# Side-chain swaps in a nanobody against a BrnT family toxin

The target is a BrnT family toxin from Methanomicrobia, possibly a single domain of it.

Target sequence: MIQISNKTFRYTKTARDQIALYSIDPYWLKERIKEEEWKRKGKTNEFQVSFIRRGAVYTIRVADYEDYILIISIHKTTSRKRIKEVRRGD

Starting nanobody, numbered sequentially along the chain: QVQLVESGGGLVQAGGSLRLSCAASGITVSSYAMAWYRQDPGKQRALVARIRASGSISYDDSVKGRFTISRDNAKNTVHLQMNSLKPEDTAVYYCNARKPGQEEDYWGQGTQVTVSS

Every structure and effect described here comes from a computational prediction of the interface, and none has been measured.

1. R52Q, in the binder's CDR2, is predicted to favor binding to the target. The arginine hydrogen-bonds to the backbone of target K34 and E35 and rests against E37. Glutamine keeps the E35 and E37 contacts, and the pose shifts. Binder R98 now packs against target R32, while binder A53 and S54 lose their backbone hydrogen bonds to target E37 and binder P100 moves off it. A shorter, neutral side chain may sit more easily near the target's positive K34, but the contacts alone do not explain the gain. The variant becomes the incumbent, the best design so far.

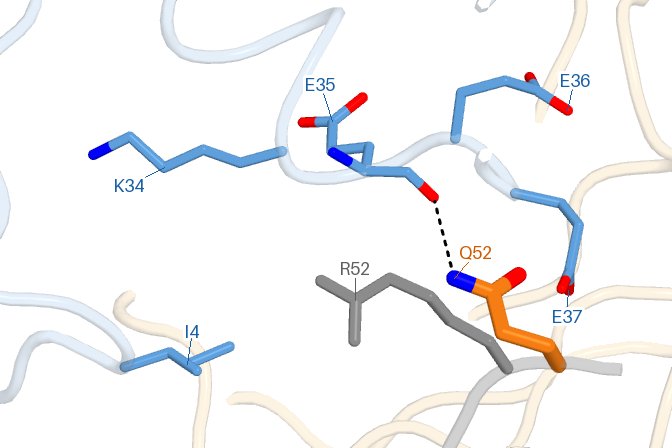
R52Q near target K34, E35, E36 and E37, with the old side chain in gray, the new one in orange and target residues in blue. Only one of the repeated predictions is pictured each time, with dashes for its possible hydrogen bonds; some don't hold up in repeat predictions, and the text doesn't count them.

2. For R98N, in CDR3, the predicted binding outcome is a large loss. Binder R98 forms a salt bridge with target E35 and packs against target R32, despite their like charges. With asparagine, the binder has no reliable modelled position on the target. Asparagine is both shorter and uncharged, so the likely cost is the salt bridge. The incumbent keeps R98.

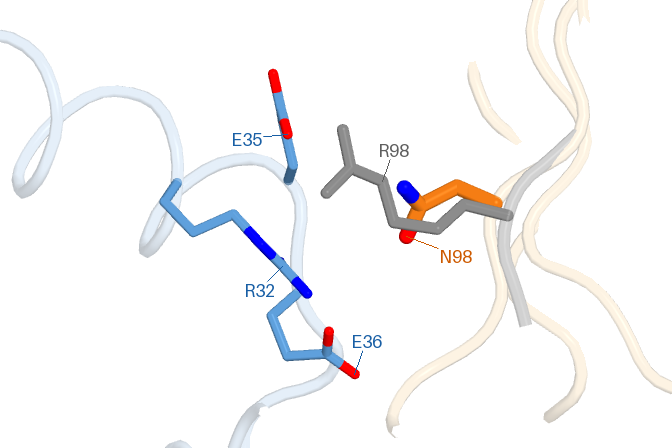
R98N overlaid on the incumbent's pose, with target R32, E35 and E36.

3. The Q102N variant, also altered in CDR3, is predicted to bind the target better. In the incumbent, Q102 hydrogen-bonds to target R32 through its backbone. Asparagine preserves this, adds hydrogen bonds to the backbone of target V86 and R87, and packs against R87. Binder K99 also reaches the R87 backbone, binder E103 settles against target I52, and binder S54 recovers its backbone bond to target E37, although R98 stops packing on target R32. Being one methylene shorter seems to place the amide well against the target's C-terminal helix. Q102N joins R52Q in the incumbent.

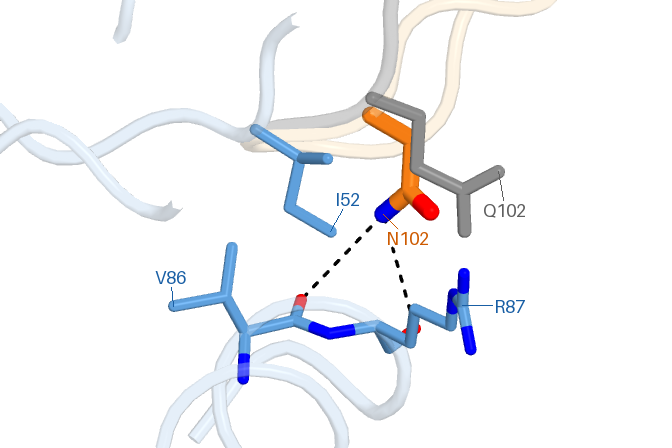
Q102N beside target I52, V86 and R87.

4. G101Y, within CDR3, is predicted to strongly disfavor binding. Binder G101 works through its backbone, which hydrogen-bonds to target E36 and pairs with the backbone of I52 in a target strand. The tyrosine variant has no dependable pose. Such a close approach between backbones probably leaves no room for a ring, and glycine may also allow a loop shape that other residues resist. The swap is discarded.

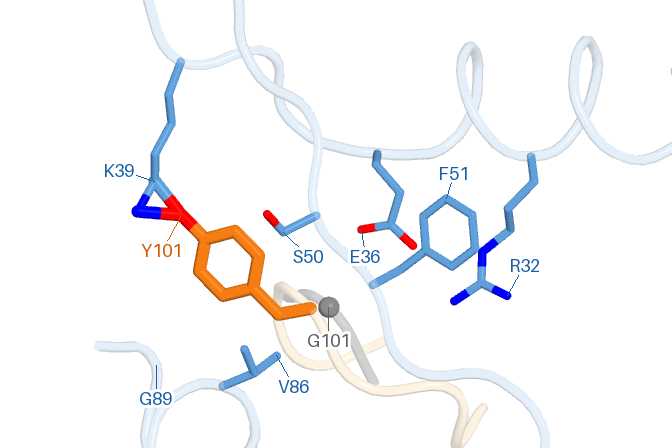
G101Y among target R32, E36, S50, F51 and V86.

5. The binding prediction for N102M is a loss. Methionine retains the CDR3 backbone bond to target R32 and still lies against R87, but it has no amide with which to bond to the backbone of target V86 and R87. Binder K99 also loses its bond to target R87, and binder S54 its backbone bond to target E37. Packing alone apparently cannot replace the polar contacts, and the incumbent keeps N102.

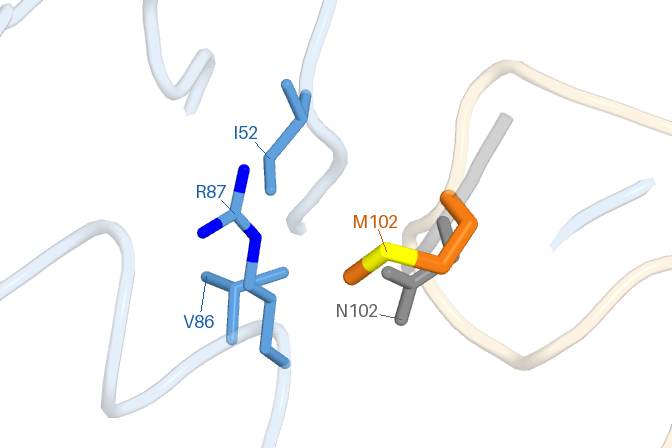
N102M beside target I52, V86 and R87.

6. The G101L variant is predicted to bind the target much worse. Where the binder's glycine bonds to target E36 and I52, leucine leaves the complex without a trustworthy arrangement. An aliphatic side chain thus fares as poorly as an aromatic one, which suggests that the difficulty lies in adding bulk at this point in CDR3. Glycine stays.

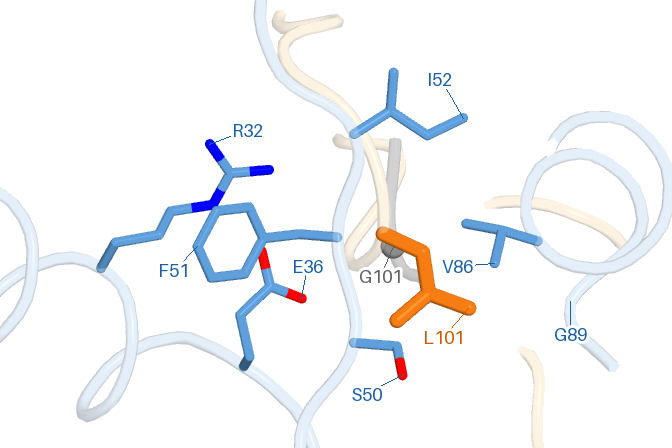
G101L among target R32, E36, S50, F51 and I52.

7. I57L, in CDR2, has a neutral predicted influence on binding. Neither isoleucine nor leucine makes a lasting contact with the target. Exchanging one hydrophobic isomer for another at such a position gives the interface little to respond to. The incumbent retains I57.

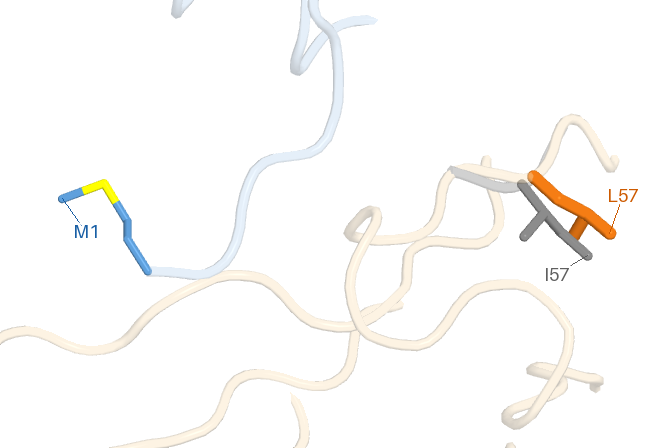
I57L with target M1.

8. For G101W+E103K, both in CDR3, the computed result is a large loss of binding. In the incumbent, binder G101 makes its close backbone contacts, while binder E103 lies against target I52 and R53 and hydrogen-bonds to the backbone of R54. The variant cannot be placed with confidence. Tryptophan probably crowds the glycine site, and lysine brings a positive charge toward the target's arginines. Either could be responsible, and neither is kept.

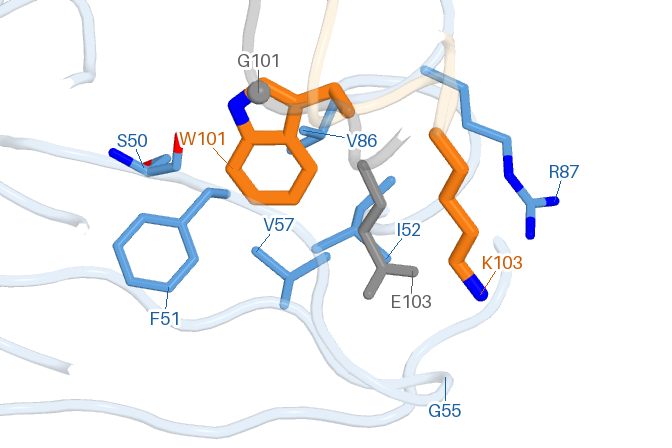
G101W+E103K overlaid on the incumbent's pose, with target S50, F51, I52, V86 and R87.

9. The N102G variant is expected to bind the target much worse. The binder's backbone bond to target R32 survives, but the hydrogen bonds to target V86 and R87 and the packing on R87 disappear. As with methionine, binder K99 and S54 each lose a bond, and a new contact between binder P100 and target G89 does not compensate. Methionine at least packs against R87, so the larger loss here suggests that asparagine contributes both packing and hydrogen bonding. Glycine may also loosen CDR3. The incumbent is unchanged.

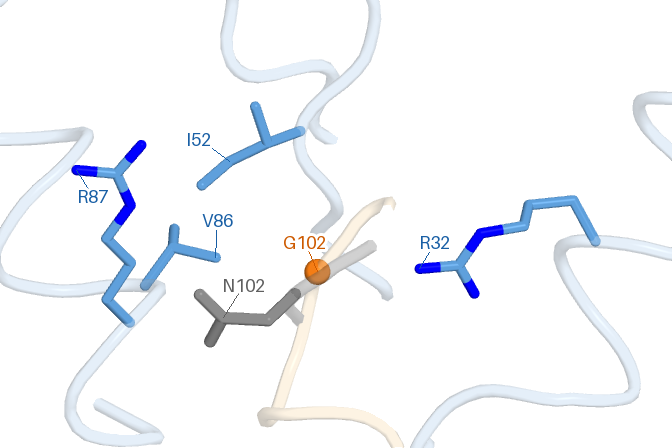
N102G beside target R32, I52, V86 and R87.

10. E103L, within CDR3, is predicted to weigh heavily against binding. Leucine could in principle pack on target I52 and R53 as the glutamate does, but it cannot hydrogen-bond to the backbone of target R54 or complement the nearby arginines. No well-defined complex emerges. The position appears to need glutamate's polarity, charge or unbranched shape, so E103 remains.

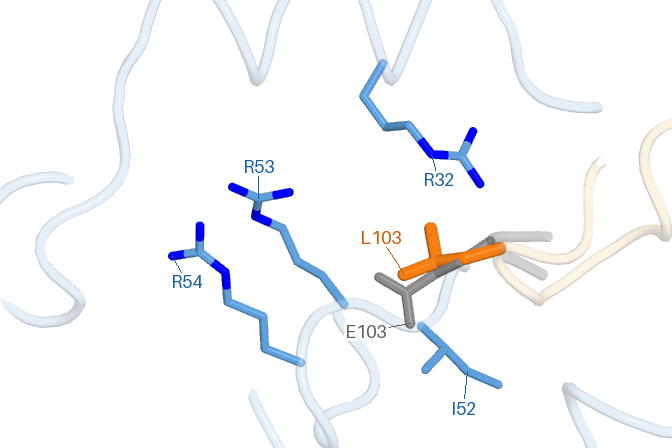
E103L overlaid on the incumbent's pose, with target R32, I52, R53 and R54.

11. The predicted binding outcome for A33I+A53K is a gain. Binder A33, in CDR1, has no stable target contact, and binder A53, in CDR2, only grazes target E37. Isoleucine now packs against the target's loop residues E36 and E37. Lysine hydrogen-bonds to the backbone of target G89, while its own backbone bonds to E37.

Neighboring contacts also rearrange. Binder R50 gains a bond to the backbone of target K34, and binder Q52 trades the backbone of target E35 for that of E36 and W38. Binder K99 loses its bond to target R87, and N102 its bond to target V86. Longer side chains plausibly fill space that the alanines leave empty, and a positive charge suits this acidic loop, but the credit cannot be divided between the swaps. Both enter the incumbent.

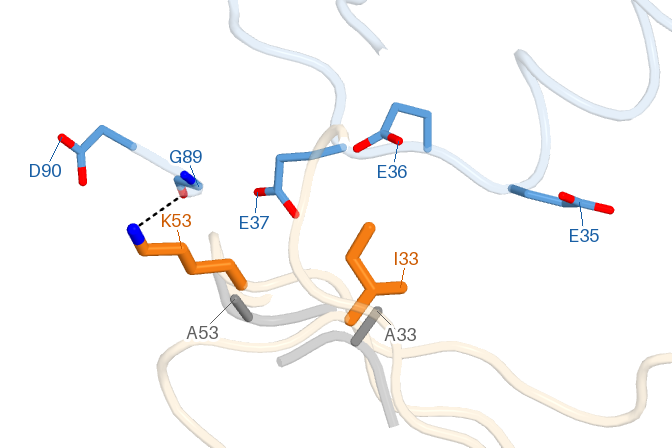
A33I+A53K near target E35, E36, E37, G89 and D90.

12. The R98D variant is predicted to bind the target far more weakly. Aspartate replaces the binder's salt-bridging arginine with a charge that should repel target E35, and the pose becomes uncertain. A negative residue might seem attractive beside target R32, but the result suggests that pairing with E35 matters more than relieving that repulsion. R98 is retained.

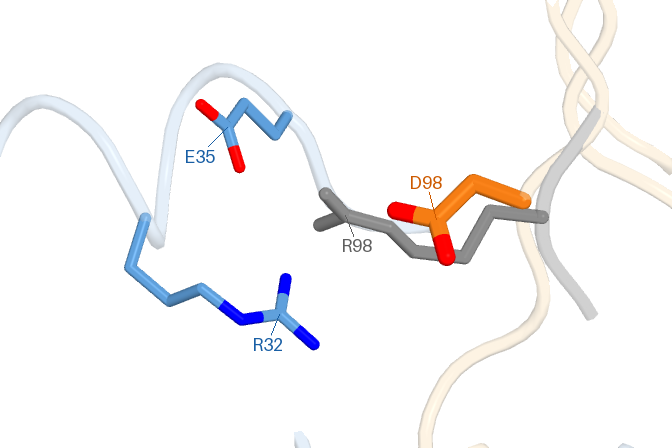
R98D overlaid on the incumbent's pose, with target R32 and E35.

13. R98G+N102M, in CDR3, strongly disfavors binding in the prediction. The pair removes the arginine that pairs with target E35 and the amide that bonds to the backbone of target R87, and no convincing pose remains. N102M alone gave a smaller loss on an earlier incumbent, so R98G probably adds to the damage, in line with the other replacements of R98. Neither swap is carried forward.

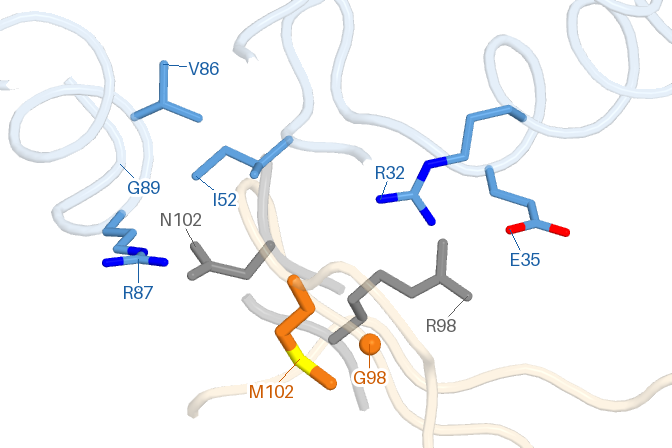
R98G+N102M with target R32, E35, I52, V86 and R87.

14. For S58A, in CDR2, the binding prediction is a loss. The serine only brushes target I2 and Q3, and alanine makes no consistent contact. Elsewhere, binder R50, Q52 and K53 lose their bonds to the backbone of target K34, W38 and G89, respectively. In exchange, R50 forms a salt bridge with target E35, K53 packs on target E37, and binder K99 bonds to target R87. The hydroxyl may help position CDR2, though its faint direct contacts do not account for the result. The incumbent keeps S58.

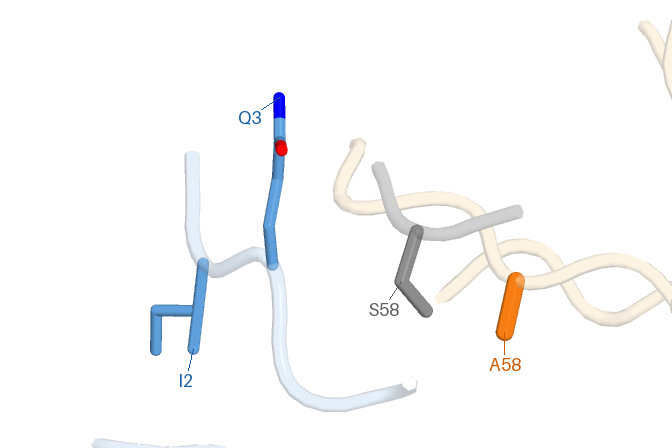
S58A near target I2 and Q3.

15. The R98A+G101R variant is expected to bind the target much worse. Alanine cannot make the salt bridge to target E35, and arginine puts a long side chain where the binder's backbone meets target E36 and I52. The modelled placement is unreliable. Moving the positive charge along CDR3 evidently offers no rescue, although the separate costs are unknown. The incumbent stands.

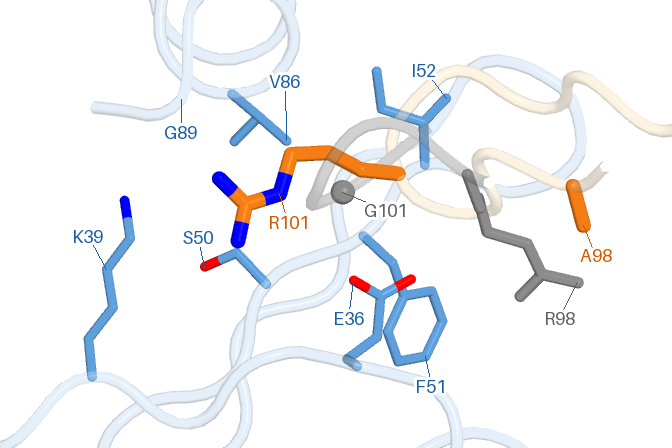
R98A+G101R among target E36, K39, S50, F51 and I52.

16. R98S+P100Y, within CDR3, is predicted to strongly disfavor binding. Serine gives up the salt bridge to target E35, while tyrosine replaces a proline that nestles against target E37 and G89 and probably stiffens the loop. Again there is no credible pose. Losing R98 could be enough to explain this, so the trial says little about P100Y itself. Both swaps are dropped.

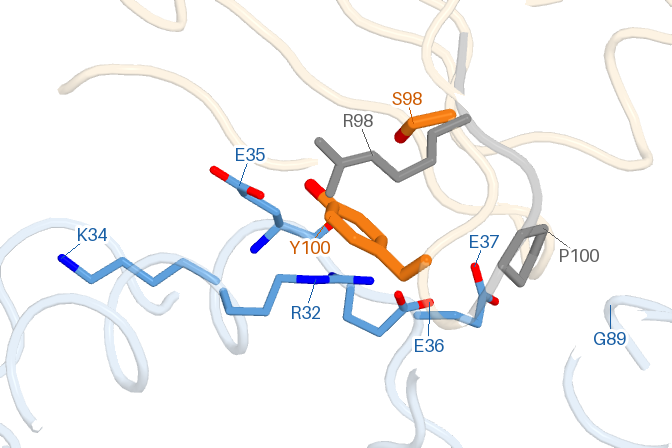
R98S+P100Y overlaid on the incumbent's pose, with target R32, E35, E36, E37 and G89.

The best design overall is the incumbent from trial 11, A33I+R52Q+A53K+Q102N. It has a confidently modelled interface and is predicted to bind far better than the starting nanobody.

Final sequence: QVQLVESGGGLVQAGGSLRLSCAASGITVSSYIMAWYRQDPGKQRALVARIQKSGSISYDDSVKGRFTISRDNAKNTVHLQMNSLKPEDTAVYYCNARKPGNEEDYWGQGTQVTVSS

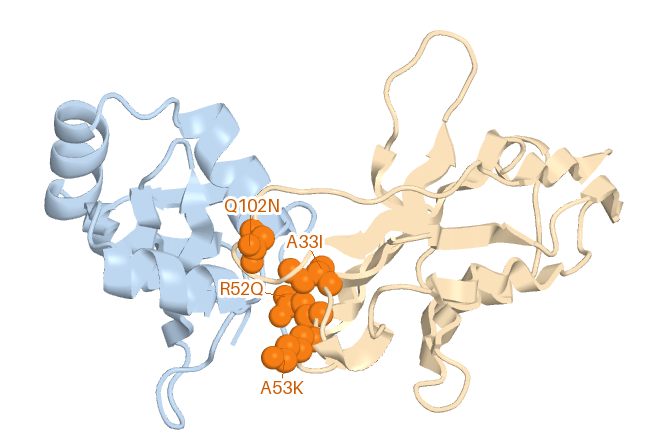
The whole final complex, with the target in pale blue, the binder in pale orange and the side chains that differ from the start as orange spheres.

Against this target, the predictions favor a binder that engages the acidic stretch from E35 to E37 and hydrogen-bonds to exposed backbone nearby. The binder's CDR3 is the most demanding region. Position 98 favors arginine, long and positive enough to pair with target E35. Position 101 favors glycine, which lets the backbone meet target I52. Position 102 favors asparagine, a short amide that reaches the backbone of target R87. Position 103 favors glutamate over leucine beside target I52, although its hydrogen bond to target R54 is absent from the final model.

Around the target's acidic loop, the predictions favor the binder's neutral Q52 over arginine, with hydrophobic I33 and positive K53 supported as a pair. Binder S58 is worth keeping despite its slight contact, while position 57 tolerates leucine. Binder R50, S54 and D61 also contact the target but are untested. The swaps to avoid are those that remove the arginine at binder position 98, add bulk at 101, take away the amide at 102 or put a hydrophobic residue like leucine at 103.